# Side-chain substitutions in a minibinder against an antirestriction protein

The site on this antirestriction protein poses a mixed chemical problem. Its largely helical surface interleaves acidic and basic side chains with aromatic rings, so a binder must cover nonpolar patches without stranding charges away from water or a partner.

Target sequence: MGGNMFQVEIHVHNSCSNCETCGYNSSTMITISGDLGDAKFGEVASCFSGEDADWHDIAHWLVSKLKEKEKPFPTLLDRSLVEDAGKAYADYAYADGKYLEDDKANHLLYVYYEAESAYDNYYSMSNILRLFAEFDIYFEVSYSQDEVYDLDDEDYDDYEEEECQDD

Starting minibinder, 75 residues: SKKELEKILAGLFAESSFLIKEIDDLSELFVDVMMNTGDKEKQKEVQEKKKAAKRNLKIVRQNREIVMDLIKALN

A model of the two together, with the target as the first chain:
Amino acid sequence: MGGNMFQVEIHVHNSCSNCETCGYNSSTMITISGDLGDAKFGEVASCFSGEDADWHDIAHWLVSKLKEKEKPFPTLLDRSLVEDAGKAYADYAYADGKYLEDDKANHLLYVYYEAESAYDNYYSMSNILRLFAEFDIYFEVSYSQDEVYDLDDEDYDDYEEEECQDD
Amino acid sequence: SKKELEKILAGLFAESSFLIKEIDDLSELFVDVMMNTGDKEKQKEVQEKKKAAKRNLKIVRQNREIVMDLIKALN
Repeated sequence: MGGNMFQVEIHVHNSCSNCETCGYNSSTMITISGDLGDAKFGEVASCFSGEDADWHDIAHWLVSKLKEKEKPFPTLLDRSLVEDAGKAYADYAYADGKYLEDDKANHLLYVYYEAESAYDNYYSMSNILRLFAEFDIYFEVSYSQDEVYDLDDEDYDDYEEEECQDD
Repeated sequence: SKKELEKILAGLFAESSFLIKEIDDLSELFVDVMMNTGDKEKQKEVQEKKKAAKRNLKIVRQNREIVMDLIKALN
């Protein structure tokens, strides 16, 4: 139901580390603040590490915060759909220990790939923000990133052509 | 042989499904630890397990593509 909207700020920081030993590393950190509370996800890139913010974690955190506020919350995509699709394929295509390649096996394999793809795409930033916007949350998104060397400007660092990106 | 590659492929599909479940379970656990304990050491332990599972999933998916390409080449 409409009414009071939660104001939630999402800050996406794309960090980079250029280490003489390790080369180029990047990661995305996401900081959340506002009416549902504060949280940080992901790690700043370093010589040896950097963990991108995980939208599975963020989605579960948002559900937990809506529950804490005693508000409606979505049912998140259940990974059992992928497990069920994989089992259906394996049970049919390898029933007798012999691979069976027919139209049904090909269809079940297609269904499995579609389930896997749907699961991965479901936990994207754009989809999670869209999903939770239906639950009385107004998101404000801001971006920052560490400097990316431009070879034309600095003339010398062979490691530096890649952008900082989420993975 | 083609038959052995197909058996390997089935195993890779099963392993990817298991890893996806493990990663999702670890995300639920991570948030539970964050919300209910604030124990930063435990949060880090859970995230390290999740990082390992995500790395394994990436490898399994890469191997799955390689095996599928090999099977197609034999057809």

All structures are computed, and the effect of each mutation is inferred from the predicted interface rather than measured. Each mutant is made from, and compared with, the best design so far, called the template.

## p.Ser17Ala

The p.Ser17Ala mutation appears to improve predicted binding. Ser17, in binder helix 1, only grazes target Val82, Glu83, Gly86 and Tyr112, and alanine retains a marginal contact with Glu83. Removing a hydroxyl that has no steady partner may make this surface easier to bury. The mutant becomes the template.

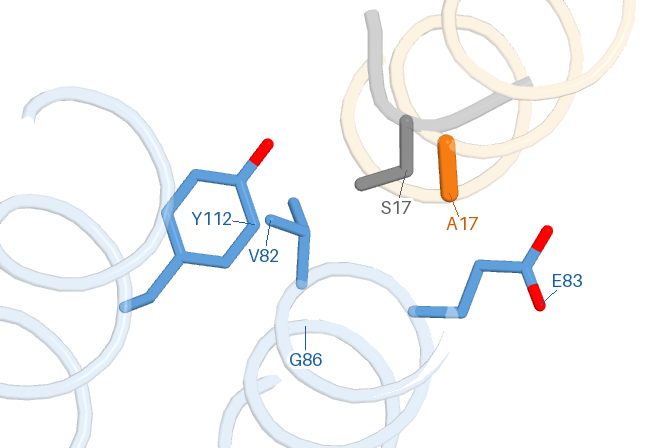
The p.Ser17Ala site with target Val82, Glu83, Gly86 and Tyr112, showing the old side chain in gray, the new one in orange and target residues in blue. Here and below, any dashes link polar atoms that lie close in one sampled model; the text counts only contacts that most of the models share.

## p.Lys50Met

For p.Lys50Met, the prediction is a large loss in affinity. Lys50, in binder helix 2, forms salt bridges with target Asp54 and Asp57. Methionine has a similar shape but no charge, and presumably cannot compensate these carboxylates. The mutant cannot be placed reliably on the target, so its contacts are unknown. Lys50 stays.

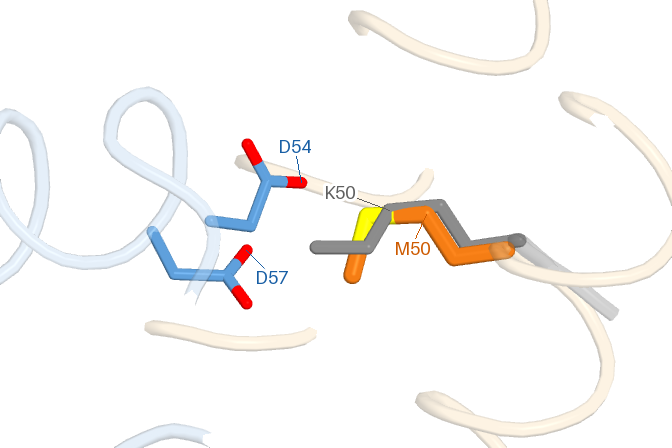
The p.Lys50Met mutant laid onto the template's pose, with target Asp54 and Asp57.

## p.Phe18Ala

With p.Phe18Ala in place, the binder is predicted to hold the target more tightly. Neither residue makes a persistent target contact from this helix 1 position, so the contacts do not explain the gain. Ala18 is carried forward with Ala17.

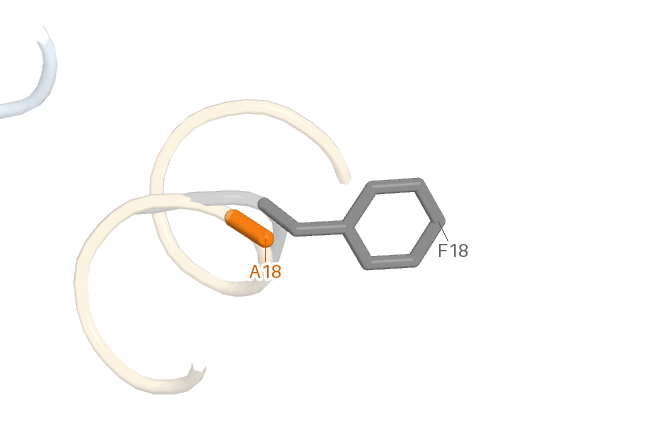
The p.Phe18Ala site, with no target residue near enough to be drawn.

## p.Met68Arg

Relative to the template, p.Met68Arg seems to leave modelled complex formation about the same. Met68, in binder helix 2, rests against target Tyr113. Arginine keeps that contact and adds a hydrogen bond to the same tyrosine, a benefit perhaps offset by the cost of desolvating its charge. The template keeps methionine.

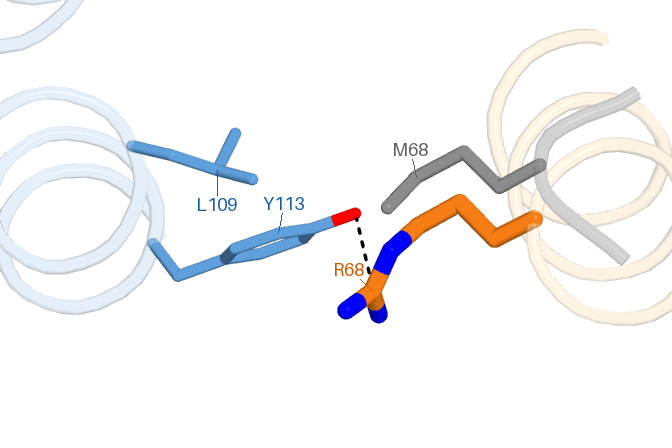
The p.Met68Arg site with target Leu109 and Tyr113.

## p.Lys51Tyr

In short, p.Lys51Tyr is expected to worsen binding. Lys51, in binder helix 2, forms a salt bridge with target Glu43 and lies against target Glu51. Tyrosine keeps the latter contact and hydrogen-bonds to the backbone of target Asp52, but the salt bridge disappears, and binder Phe13 loses contact with target Tyr113. A positive charge probably suits this acidic patch better, and Lys51 is retained.

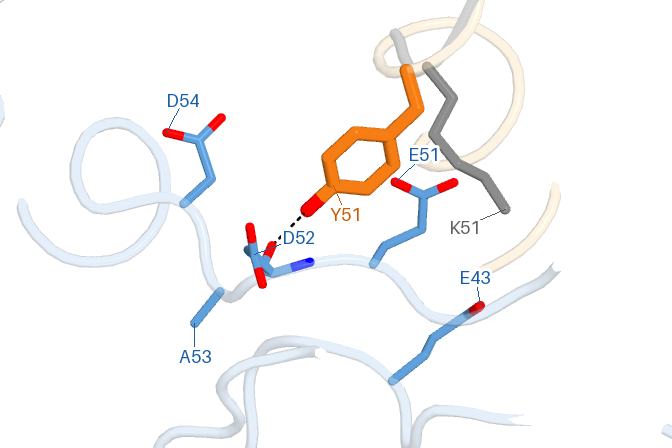
The p.Lys51Tyr site with target Glu43, Glu51, Asp52, Ala53 and Asp54.

## p.Asp24Glu

The p.Asp24Glu mutation appears to impair predicted binding severely. Asp24, in binder helix 1, hydrogen-bonds to target His60 and Tyr119 and forms a salt bridge with Arg79. Glutamate keeps the Tyr119 and Arg79 interactions and reaches target Asp78 and the Arg79 backbone, but loses His60. Binder Ser27 also stops packing against target Asp57. The extra methylene may push the carboxylate out of a closely fitted polar network. Asp24 stays.

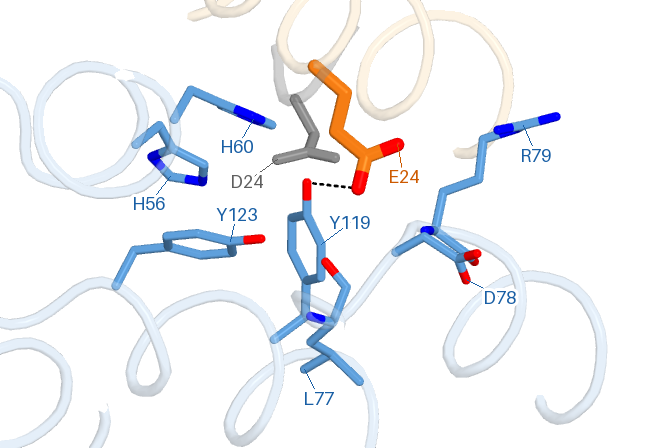
The p.Asp24Glu site with target residues including His56, His60, Asp78, Arg79 and Tyr119.

## p.Phe30His

The likely reading of p.Phe30His is a large loss in computed affinity. Phe30, in binder helix 1, lies against target Phe41 and Asp57. Histidine is smaller and more polar, and may be a poor substitute in that aromatic contact, although the mutant yields no trustworthy bound structure to inspect. The template is unchanged.

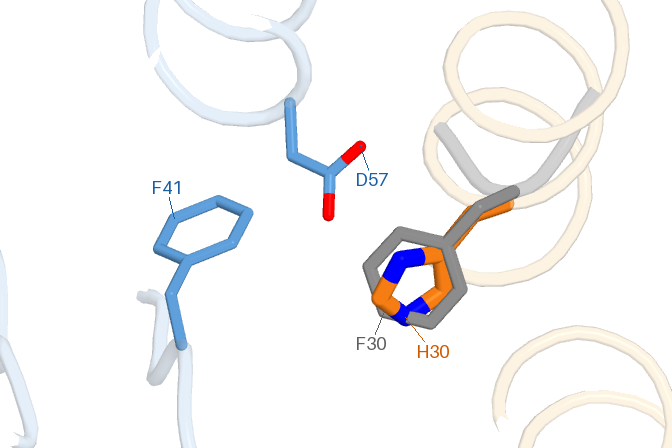
The p.Phe30His site with target Phe41 and Asp57.

## p.Ile20Arg

Carrying p.Ile20Arg, the binder is predicted to bind more loosely. Ile20, in binder helix 1, packs against target Val82 and Tyr119. Arginine preserves both contacts and adds a salt bridge to target Asp120. However, binder Asp24 loses its hydrogen bond to target His60, and target Asp57 loses both its packing with binder Ser27 and its hydrogen bond to binder Gln47. These losses plausibly outweigh the new ion pair, and Ile20 is kept.

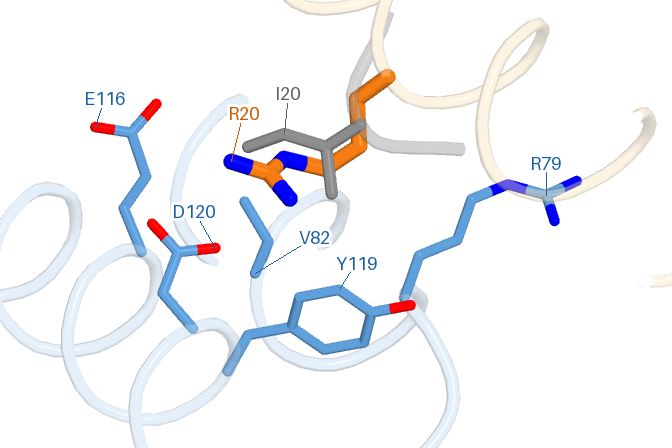
The p.Ile20Arg site with target Arg79, Val82, Glu116, Tyr119 and Asp120.

## p.Lys21Arg

Compared with the template, p.Lys21Arg seems to leave predicted complex formation essentially unaffected. Lys21, in binder helix 1, contacts target Arg79 and Glu83. Arginine touches both and forms a salt bridge with Glu83, but also brings its positive charge close to Arg79. Attraction and repulsion may roughly cancel. Lys21 remains.

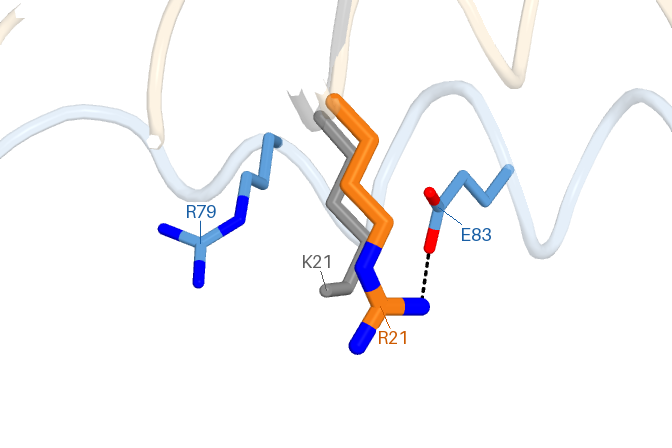
The p.Lys21Arg site with target Arg79 and Glu83.

## p.Lys51Leu

In brief, p.Lys51Leu gives much worse predicted binding. Leucine still touches target Glu51 but cannot reproduce the lysine's salt bridge to target Glu43. Elsewhere, binder Asp24 switches its hydrogen bond from target His60 to His56, and binder Phe13 and Lys21 lose their packing with target Tyr113 and Arg79, respectively. Leucine may fare worse than tyrosine because it offers the acidic patch no polar group. The mutation is not kept.

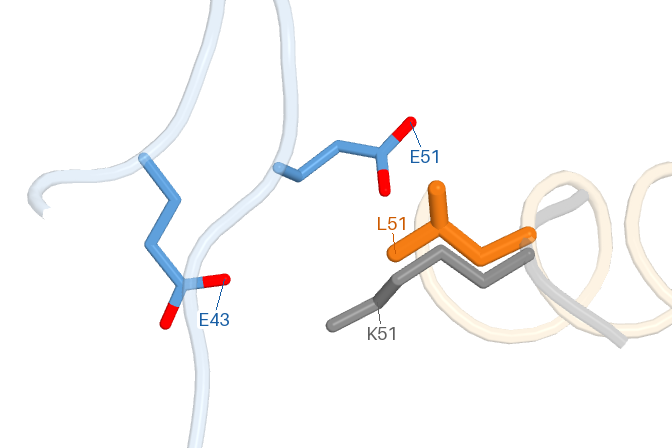
The p.Lys51Leu site with target Glu43 and Glu51.

## p.Ala17Gly

The p.Ala17Gly mutation appears to strengthen modelled binding. In the current template, Ala17 rests against target Glu83, whereas glycine only brushes Val82, Glu83 and Tyr112. Binder Ala10, Ala18 and Lys21 gain contacts with target Ala90, Glu83 and Ser80, respectively. Glycine usually destabilizes a helix, but the progression from serine through alanine to glycine suggests that less bulk here lets helix 1 settle against the target. Gly17 enters the template.

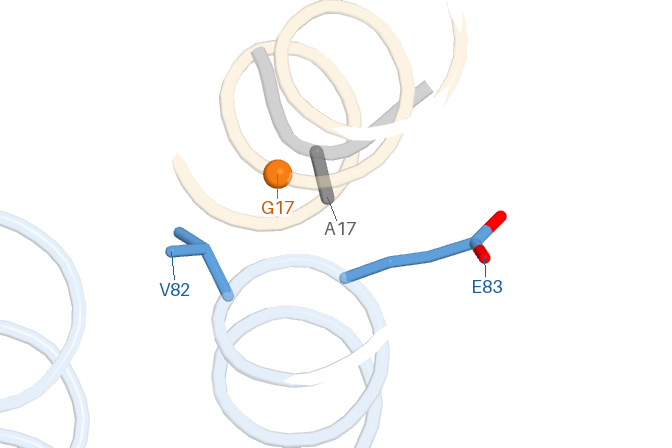
The p.Ala17Gly site with target Val82 and Glu83.

## p.Ala14Val

For p.Ala14Val, the prediction points to a gain in affinity. Ala14, in binder helix 1, scarcely reaches target Gly86, Lys87 and Ala90. Valine packs against Lys87, possibly using its added methyl groups to meet the nonpolar part of that residue. The gain comes even though binder Ala18 and Lys21 no longer pack against target Glu83. Val14 is carried forward.

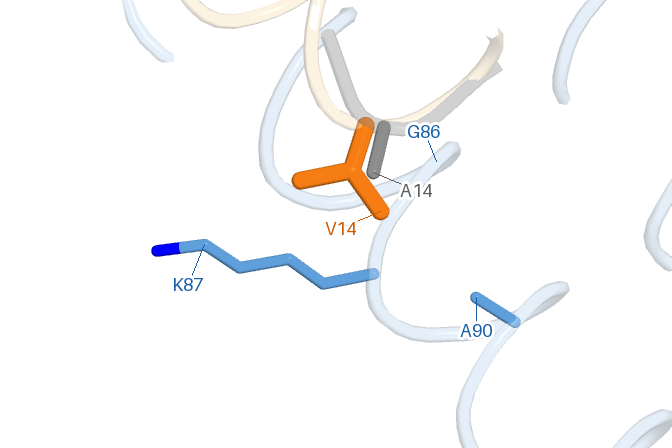
The p.Ala14Val site with target Gly86, Lys87 and Ala90.

## p.Ile23Gln

With p.Ile23Gln introduced, the binder is expected to bind far more loosely. Ile23, in binder helix 1, makes only glancing contact with target Tyr119, and glutamine has no consistent target partner. Binder Asp24 loses its packing with target His56, and binder Gln47 its hydrogen bond to target Asp57. Direct contacts explain little here, though isoleucine may support the binder's own fold. Ile23 stays.

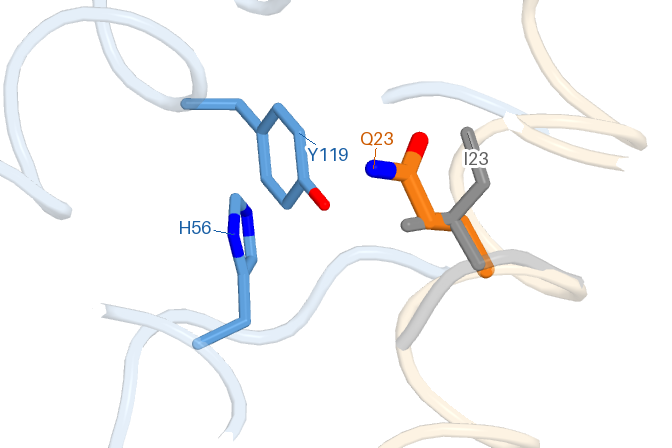
The p.Ile23Gln site with target His56 and Tyr119.

## p.Val31Trp

Relative to the template, p.Val31Trp is predicted to disfavor complex formation strongly. Val31, in binder helix 1, nestles among target Asp57, His60 and Trp61. The much larger indole probably does not fit, although no dependable bound arrangement emerges to confirm a clash. Valine is retained.

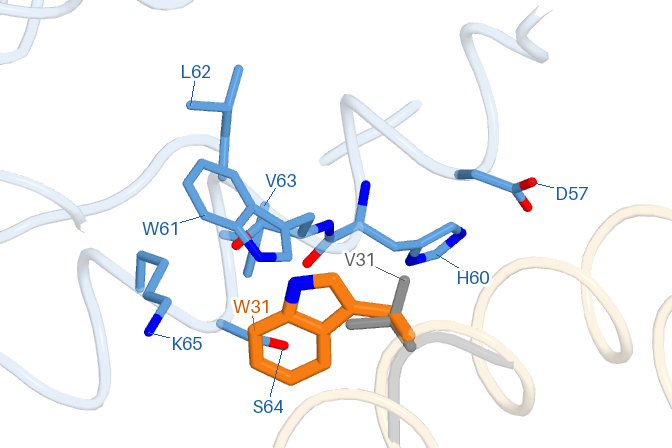
The p.Val31Trp mutant laid onto the template's pose, with target residues including Asp57, His60, Trp61, Ser64 and Lys65.

## p.Gln47Tyr

In short, p.Gln47Tyr brings no real change in predicted binding. Gln47, in binder helix 2, hydrogen-bonds to target Asp57. Tyrosine instead lies against target Glu43 and hydrogen-bonds to it, while binder Phe30 loses contact with target Phe41. The exchange seems roughly even, and Gln47 remains.

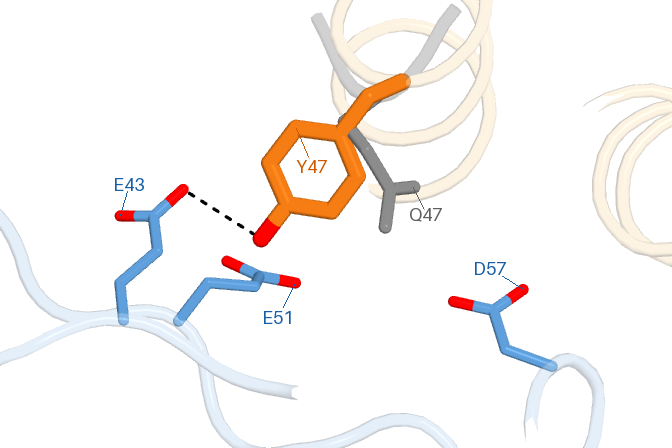
The p.Gln47Tyr site with target Glu43, Glu51 and Asp57.

## p.Ala14Val/p.Ser17Gly/p.Phe18Ala

The best design in the series carries p.Ala14Val/p.Ser17Gly/p.Phe18Ala. It ranks far above the starting design in predicted binding, and its interface is modelled with confidence.

Final sequence: SKKELEKILAGLFVESGALIKEIDDLSELFVDVMMNTGDKEKQKEVQEKKKAAKRNLKIVRQNREIVMDLIKALN

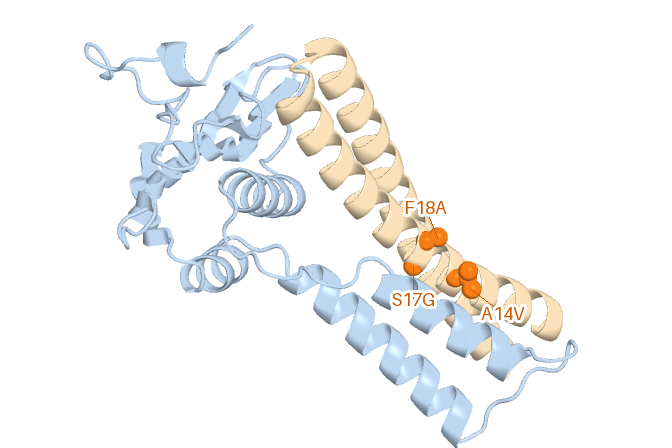
The whole final complex, with the target in pale blue, the binder in pale orange and side chains that differ from the start as orange spheres.

The predictions favor a binder that lays fitted nonpolar side chains along helix 1. Binder Phe30 meets target Phe41, the compact binder Val31 sits against target His60 and Trp61, and binder Ile20 covers target Val82 and Tyr119. Binder Phe13, Met34 and Met35 extend this packing but are untested by mutation. Among the binder residues compared, valine is favored at position 14, glycine at 17, alanine at 18 and isoleucine at 23, although the last three make little direct contact.

The favored charges follow the local target surface. A short acidic side chain at binder position 24 links target His60 and Arg79, with binder Asp25 and Glu28 also pairing with that arginine. Helix 2 supplies positive charge, from binder Lys50 to target Asp54 and Asp57, and from the untested binder Lys54, Arg61 and Arg64 to target Asp54, Glu116 and Asp120. Lysine is also preferred at binder position 51, although its salt bridge is absent from the final model.

The predictions argue against neutralizing binder Lys50 or Lys51, lengthening Asp24, placing a large ring at position 31, or making positions 20, 23 or 30 more polar. Nor do they reward a new hydrogen bond or salt bridge for its own sake, as those formed at binder positions 21, 47 and 68 bring no clear gain.